The starting design is a 78-residue minibinder set against a bacterial HD domain-containing protein, mainly through its third helix and C-terminal tail. All structures and outcomes here are computed rather than measured.

Target sequence: MILEKEIQFILALDALKKVDRRNFNLEDSRRENTAEHSWQIVVFAQVLLPYAKNTDQIDLLRVIRMLSIHDVVEIEAGDTFIFDESGMTGKYERELQAAKNTFGILDEPLNSDFLNLWMEFEAEETPDAIFACAVDRIMPFLLNVYGSSKSWTEAGVKVAQVENVVGTAVKKASTELGEAFDILLKKAFEEGKLVD

Starting binder: HSSSSSSSDEDEYVERLQAFIRRRWRRRRNGDSSGEDEDEARFRRAIREARAAGINEIELAYQRKVWRDADDDDDDVV

Folding the sequences together gives this model.
């Protein structure tokens, strides 16, 4: 059947609609799923592009493509936890294999193109990846700041953890986003959403 | 000796990088910090060899990131 592999691929991504993230949606009715996260950050990258450092070096189409597929590993990689002396190594190996399996449904060149975009995002070295990573990390931060901080309070998340994970990434990518982050982080701490 | 295995040869270079990464994680989880400078030098040499063998720069960048993050915790809740 014509388009058989393309249809198989896109139907495999339906599983992301049932992969829950730890953070909640703004209204706090349920946890955000991975598919809606991927959609929202694709839109947000377009909104934030004028504020990126080195905007003239950013290919927005590559950023959109990168963000749209960056979490496909979540279909498989979280299904089996092998905790041993190399637990972190096992996580990266599972994620790489999950990416190869999912993108490998497609024929070349798209199989390799998607895998390369995924690896570029994970490496966070190119201007496109640095900006994409910042957009990806700021989104759950905003949902916690403006919604319930339930995922933060449940885990006892510290200001330093948020600075290290979100702050570092956004400040690398954008002066304006870094300034907004600092203001919102201070506000969230003063409101009791995070601990020292 | 065979010249028909060029793709397999490239996979071997990537496997060597992954083996260094696994060794680093194993040693750090066991609290063994001895030889970190030598391990770093050996990993950097393996990267140069993989590059010379034609492994693409995107994959090399990914392997360097995994090397740097070998002992970092995942803070998904942030």
């Amino acid at each position: 059947m014509i388009l058989e592999k393309e249809i198989q691929f896109i139907l495999a991504l339906d599983a992301l609609k049932k992969v829950d993230r730890r953070n909640f949606n703004l209204e706090d009715s349920r946890r955000e799923n991975t598919a809606e996260h991927s959609w929202q950050i694709v839109v947000f990258a377009q909104v934030l592009l004028p504020y990126a450092k080195n905007t003239d070096q950013i290919d927005l189409l590559r950023v959109i493509r990168m963000l749209s597929i960056h979490d496909v590993v979540e279909i498989e990689a979280g299904d089996t936890f092998i905790f041993d002396e190399s637990g972190m190594t096992g996580k990266y190996e599972r994620e790489l294999q999950a990416a190869k399996n999912t993108f490998g449904i497609l024929d070349e060149p798209l199989n390799s193109d998607f895998l390369n975009l995924w690896m570029e995002f994970e490496a966070e070295e190119t201007p496109d990846a640095i900006f994409a990573c910042a957009v990806d990390r700021i989104m759950p931060f905003l949902l916690n700041v403006y919604g319930s901080s339930k995922s933060w309070t449940e885990a006892g998340v510290k200001v330093a953890q948020v600075e290290n994970v979100v702050g570092t990434a956004v400040k690398k990518a954008s002066t304006e986003l870094g300034e907004a982050f600092d203001i919102l982080l201070k506000k969230a701490f003063e409101e009791g959403k995070l601990v020292d | 000796h065979s010249s028909s295995s060029s793709s397999s040869d490239e996979d071997e270079y990537v496997e060597r990088l992954q083996a260094f990464i696994r060794r680093r994680w194993r040693r750090r989880r066991n609290g063994d910090s001895s030889g970190e400078d030598e391990d770093e030098a050996r990993f950097r040499r393996a990267i140069r060899e993989a590059r010379a063998a034609g492994i693409n720069e995107i994959e090399l960048a990914y392997q360097r990131k995994v090397w740097r993050d070998a002992d970092d915790d995942d803070d998904d809740v942030v």

On helix 3, binder I58, E59 and Y62 gather around target M119, while binder R64 and R68 form salt bridges with target E125. From helix 1, binder R22 pairs with target E93. The tail reaches target R22, W152 and the stretch from Q161 to V165.

The first variant combines V66K, D69Y and V78R, and scores far below the start. Originally V66 rests on target Y92, D69 has no steady partner, and V78 lies against target Q161, V162 and V165. The variant cannot be placed reliably, so blame cannot be divided.

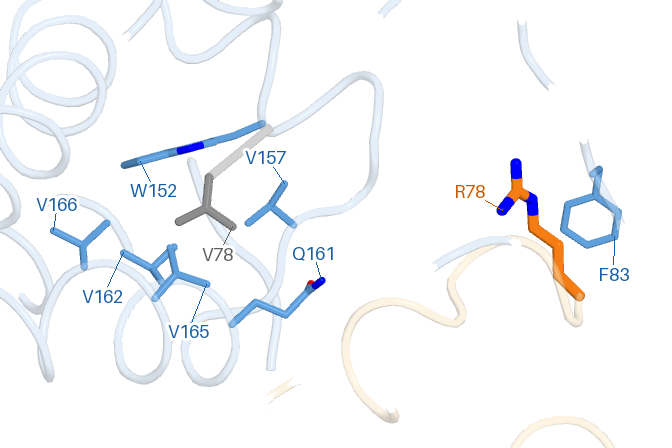
V78R overlaid on the earlier pose near target Q161, V162 and V165, with the old side chain gray, the new one orange and target residues blue. In every panel, a dashed line is a polar contact in that particular model; some don't hold up in repeat predictions, and the text doesn't count them.

With E59K and A61S, computed binding drops sharply. E59 had leaned on target M119, while A61 only grazed target A123 and E125. No dependable pose emerges; the charge reversal is the likelier cause, though it is not isolated.

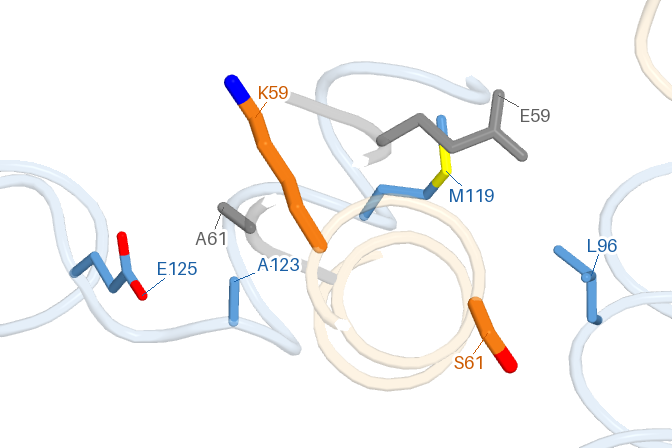
E59K and A61S overlaid on the earlier pose, with target L96, M119, A123 and E125.

H1S with V77L is predicted to be tolerated, scoring about level with the start, which remains the current lead. Position 1 stays off the target. Leucine keeps valine's contact with target R22 and its backbone hydrogen bond to target W152, consistent with a conservative swap.

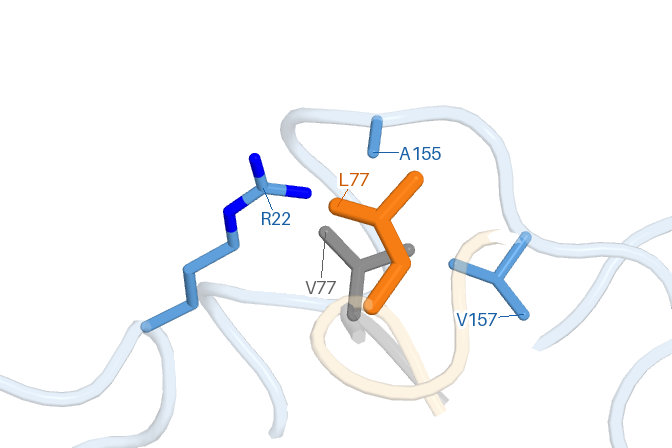
V77L beside target R22, A155 and V157.

I58R and Y62F together make the modelled interface deteriorate severely. I58 had fitted against target N116, M119 and E120, and Y62 against target L96, W118, M119 and E122. A charged arginine may suit this partly nonpolar patch poorly, but the new pose is too uncertain to show it.

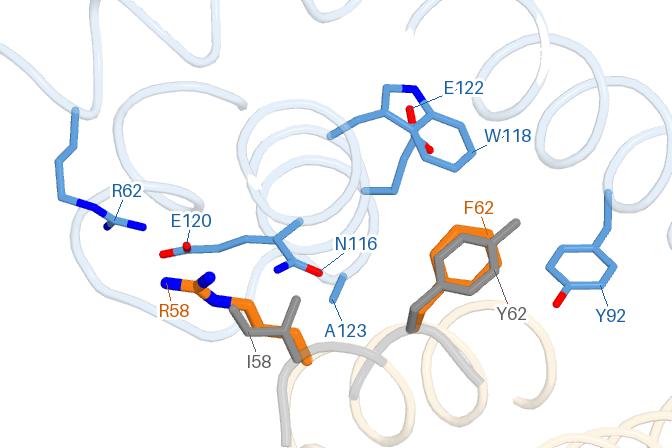
I58R and Y62F among target Y92, N116, W118, E120 and E122.

The combination K65A, D74S and V77T scores below the current lead. Alanine still touches target A123 and removes a positive charge near target R137, while position 74 is unengaged before and after. The more polar T77 only brushes target R22 and loses the backbone bond to target W152. Binder D75 also leaves target V165, so a loosened tail may be the cost.

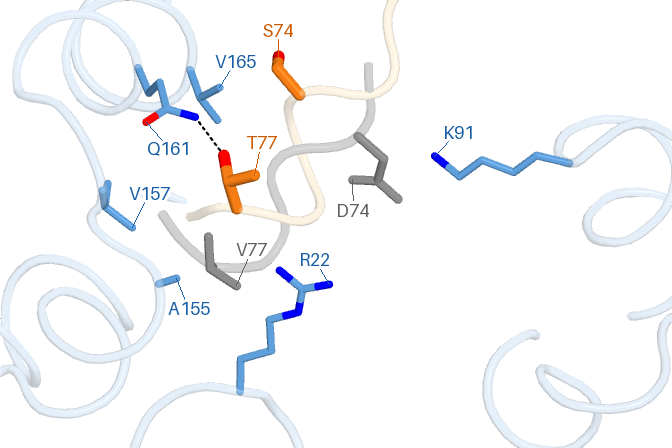
V77T and D74S with target R22, K91, V157, Q161 and V165.

Pairing E59A with Y62R is predicted to be strongly damaging. Both original residues touch target M119, and the variant finds no convincing placement. Shortening one and exchanging the other's ring for a charge plausibly dismantles the central packing.

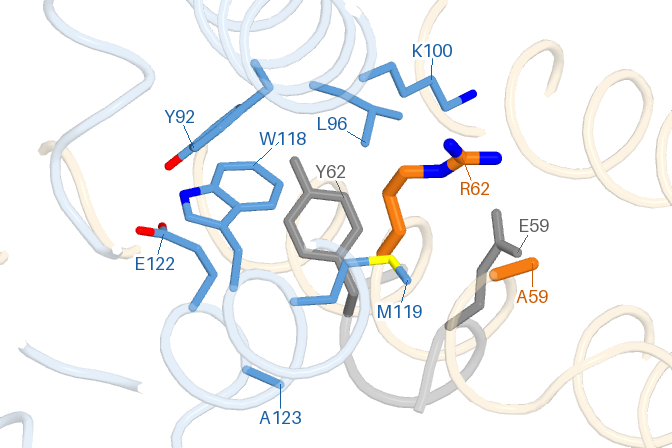
E59A and Y62R overlaid on the earlier pose, with target L96, W118, M119 and E122.

With Q18F, Y62F and D73P, the modelled interface improves, and this becomes the current lead. Where Q18 hardly reached target L96, F18 lies against both it and target E93. F62 keeps tyrosine's partners and adds target Y92, which also gains hydrogen bonds from binder K65 and D69. Position 73 makes no steady contact either way.

Broader nonpolar packing is a reasonable explanation, although no single substitution can claim the gain. Phenylalanine is evidently acceptable at 62, which casts suspicion on I58R in the earlier pair.

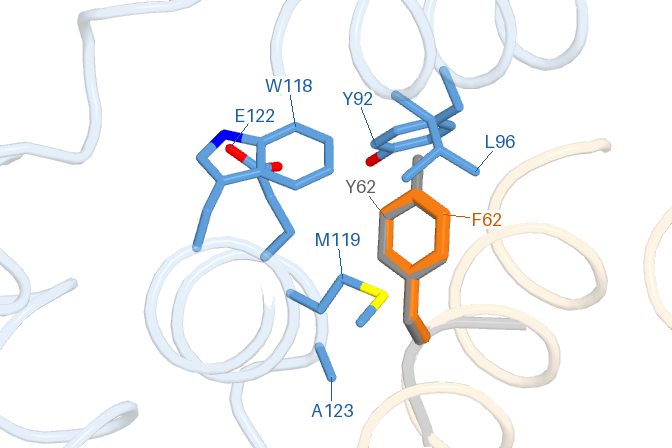
Y62F among target Y92, L96, W118, M119 and E122.

V66L plus V77Y sends computed binding down. L66 still meets target Y92, and Y77 turns valine's glancing contacts into packing against target R22 and A155. However, the binder moves: F62 and K65 lose target Y92, and V78 loses target Q161. The extra bulk may be accommodated at the expense of other contacts.

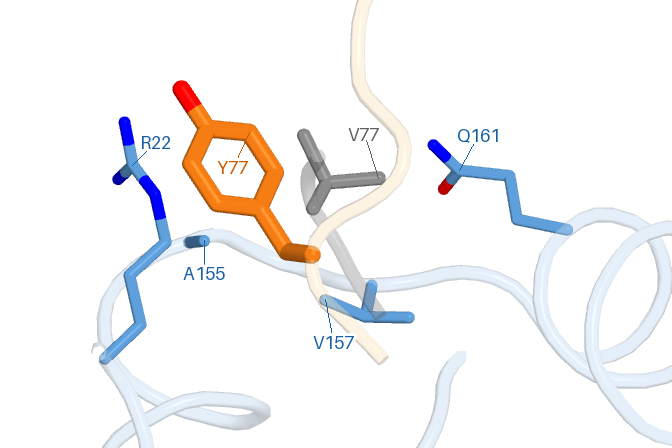
V77Y near target R22, A155, V157 and Q161.

W25Q with V77L is predicted to be advantageous, and both are carried forward. W25, which began against target M88 and T89, has no steady contact by this stage; glutamine lightly touches target M88 and G90. L77 settles against target R22, which valine had come to skim. Shedding an idle aromatic ring or lengthening the tail residue could each help, though V77L brought no clear gain in its earlier setting.

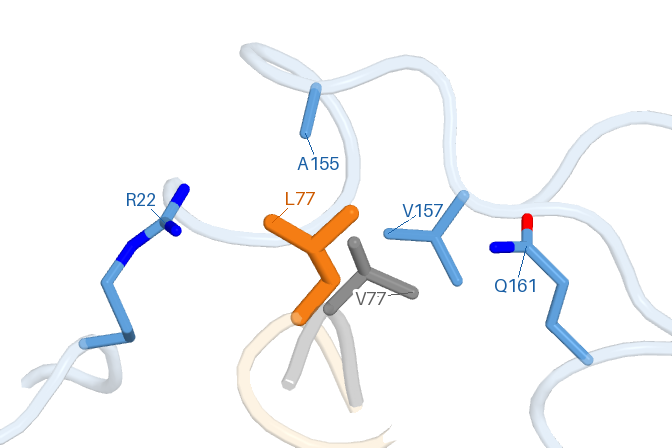
V77L with target R22, A155, V157 and Q161.

Adding V66K and V78R makes computed binding go up, giving a new current lead. K66 preserves the contact with target Y92 and adds a salt bridge to target E122, as suits a side chain with a hydrocarbon stem and a charged tip. R78 keeps target V165 and trades target Q161 and V162 for target R137, despite their like charges. Binder F18 and I21 now meet target Y92, while F62 releases it.

Both substitutions were in the first variant. The different result could reflect the absence of D69Y or the changes adopted since.

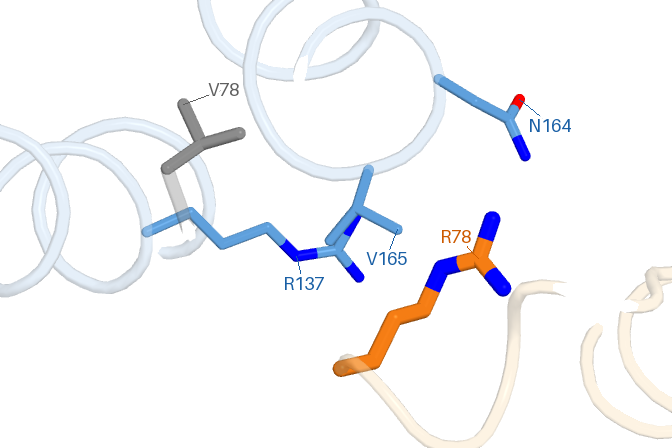
V78R with target R137, N164 and V165, the old binder overlaid on the new pose.

The H1S and D69Y variant scores far below the current lead. Position 1 remains free, and Y69 lacks even aspartate's faint contact with target Y92. Binder K65 loses its packing with target E124, and binder E15 comes near the similarly charged target E93. Since H1S was tolerated earlier, D69Y is the stronger suspect, but its local contacts do not explain so large a fall.

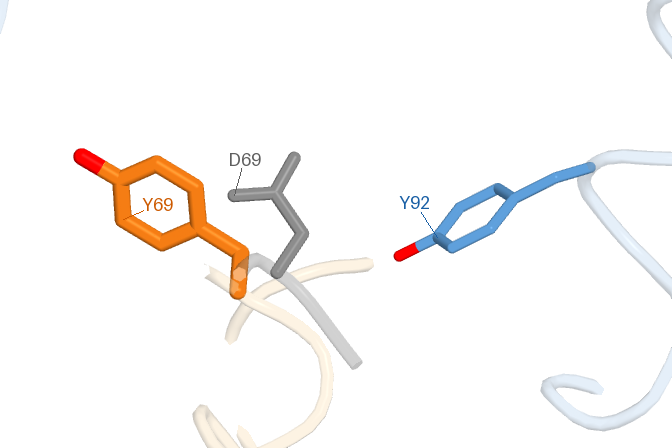
D69Y and target Y92.

Under A61M and R78W, the modelled interface deteriorates badly. A61 had sat at the edge of target A123 and E125, and R78 against target R137 and V165. Both replacements are bulky and may not fit, but there is no trustworthy pose to check this against.

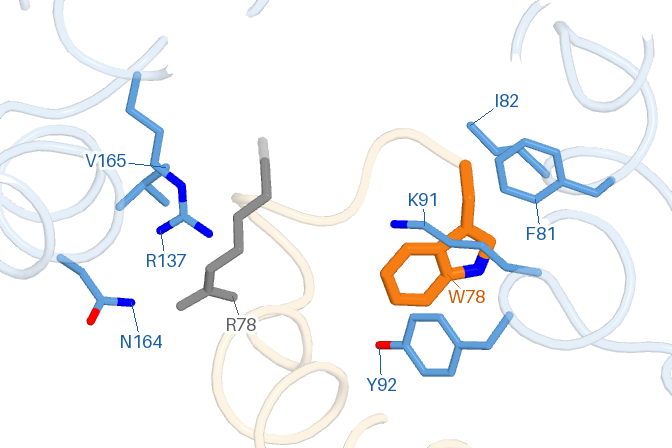
R78W overlaid on the earlier pose, with target Y92, R137, N164 and V165.

D69Y alongside D76L is predicted to be very damaging. Y69 makes a backbone hydrogen bond with target Y92, and L76 packs against target R22 and A155, where aspartate had only marginal contacts. Meanwhile binder D72 loses its hydrogen bond to target N164, and binder D74 comes off target Q161. New nonpolar contacts in the tail apparently do not compensate for what is disturbed.

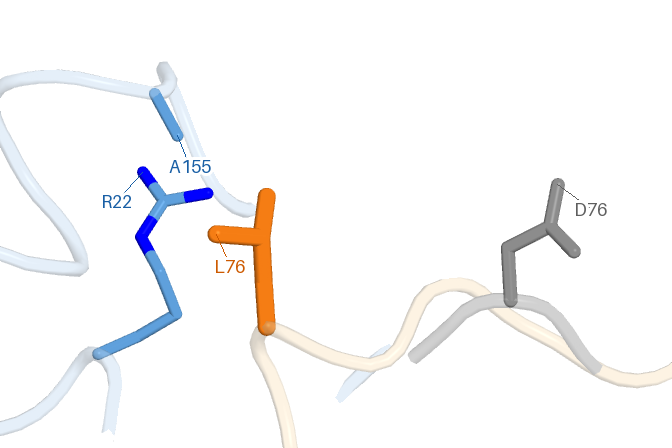
D76L with target R22 and A155, the old binder overlaid on the new pose.

For E59M with D74I, computed binding falls steeply. M59 touches target L96 as well as M119. D74 had rested on target Q161 and N164, hydrogen bonding to the latter; isoleucine cannot make that side-chain bond and lies on target V165 instead. The binder shifts, and its D72 and D75 lose hydrogen bonds too, suggesting that the tail's polar contacts depend on one another.

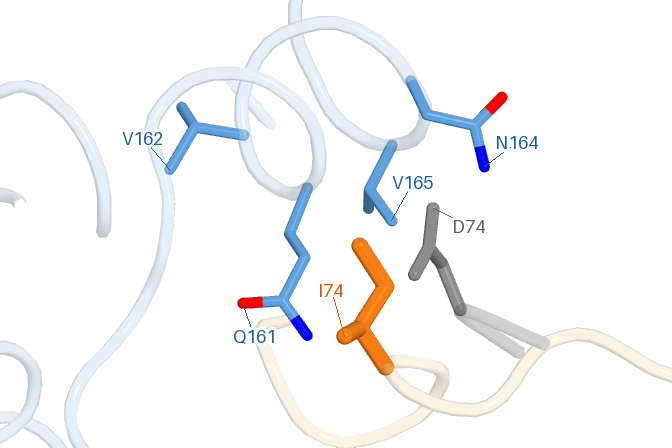
D74I beside target Q161, V162, N164 and V165.

S2N, D74I and D75G together score below the current lead. Position 2 contacts nothing steadily, and I74 only grazes aspartate's former partners. Glycine gives up D75's salt bridge to target K91 and hydrogen bond to target Y92. Binder R78 also disengages, consistent with a more mobile, less anchored tail.

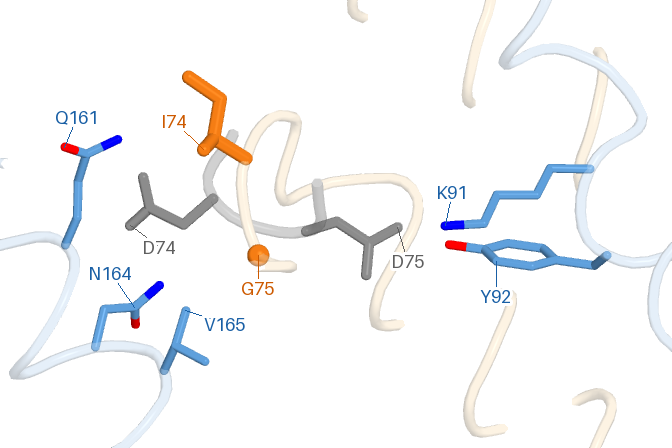
D74I and D75G with target K91, Y92, Q161, N164 and V165.

When E59M is paired with D74A, the modelled interface deteriorates greatly. Methionine again adds target L96, and the binder again changes position. Alanine loses the hold on target Q161 and N164 and scarcely reaches target V165. With small and large replacements both faring poorly, crowding at 74 is an unlikely common cause.

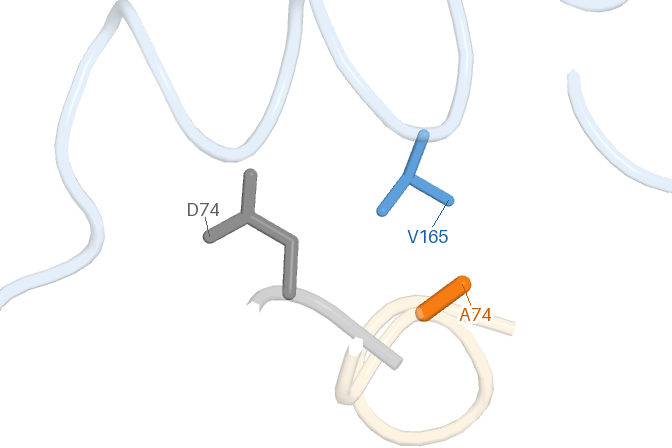
D74A near target V165, the old binder overlaid on the new pose.

Combining E59M and D75G is predicted to be severely damaging. It alters a contact with target M119 and removes the carboxylate that engaged target K91 and Y92, leaving no reliable pose. All three E59M variants fare worse than the one changing both 74 and 75, which hints that methionine carries its own cost.

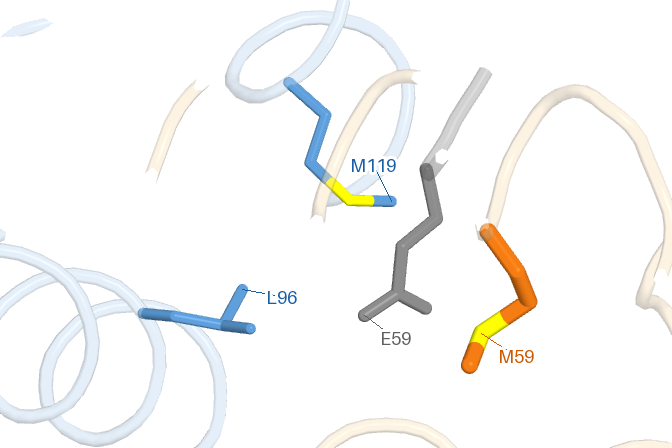
E59M overlaid on the earlier pose, with target L96 and M119.

With R68Q and D74T, computed binding goes down. Glutamine loses R68's light touch on target A123 and E125. T74 moves to target V165 without reproducing aspartate's bond to target N164, and binder D72 loses its bond there too. Polarity alone seems insufficient at 74, though R68Q may contribute.

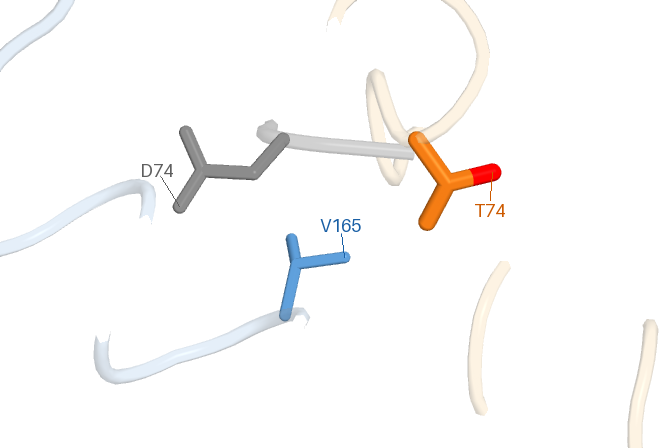
D74T near target V165, the old binder overlaid on the new pose.

The best design overall carries Q18F, W25Q, Y62F, V66K, D73P, V77L and V78R. It scores far above the start, and its interface is predicted with confidence.

Final binder: HSSSSSSSDEDEYVERLFAFIRRRQRRRRNGDSSGEDEDEARFRRAIREARAAGINEIELAFQRKKWRDADDPDDDLR

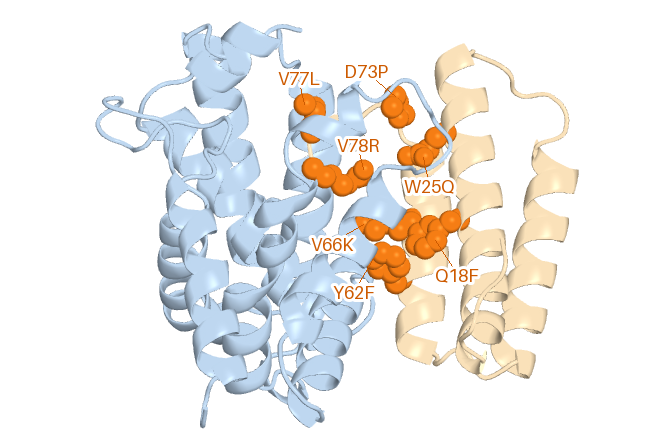
The final complex, with the target pale blue, the binder pale orange and side chains that differ from the start as orange spheres.

Against this target, the predictions favor a nonpolar core: binder F18, I21, I58 and F62 covering target Y92, L96, W118 and M119, with glutamate retained at binder 59. Around it they favor long, positive side chains, with binder R22, R64, K65 and K66 pairing with target E93, E125, E124 and E122, respectively. In the tail they favor aspartates at 72 and 74 for target N164 and at 75 for target K91 and Y92, followed by L77 and R78 against target V165.

The changes to avoid, all inferred from combined substitutions, are arginine at binder 58 or 62, replacement of E59, tyrosine at 69, and removal of the aspartates at 74 and 75. Extra hydrophobic bulk at 61 or in the tail also warrants caution, since added local contacts often come with lost ones elsewhere and weaker predicted binding.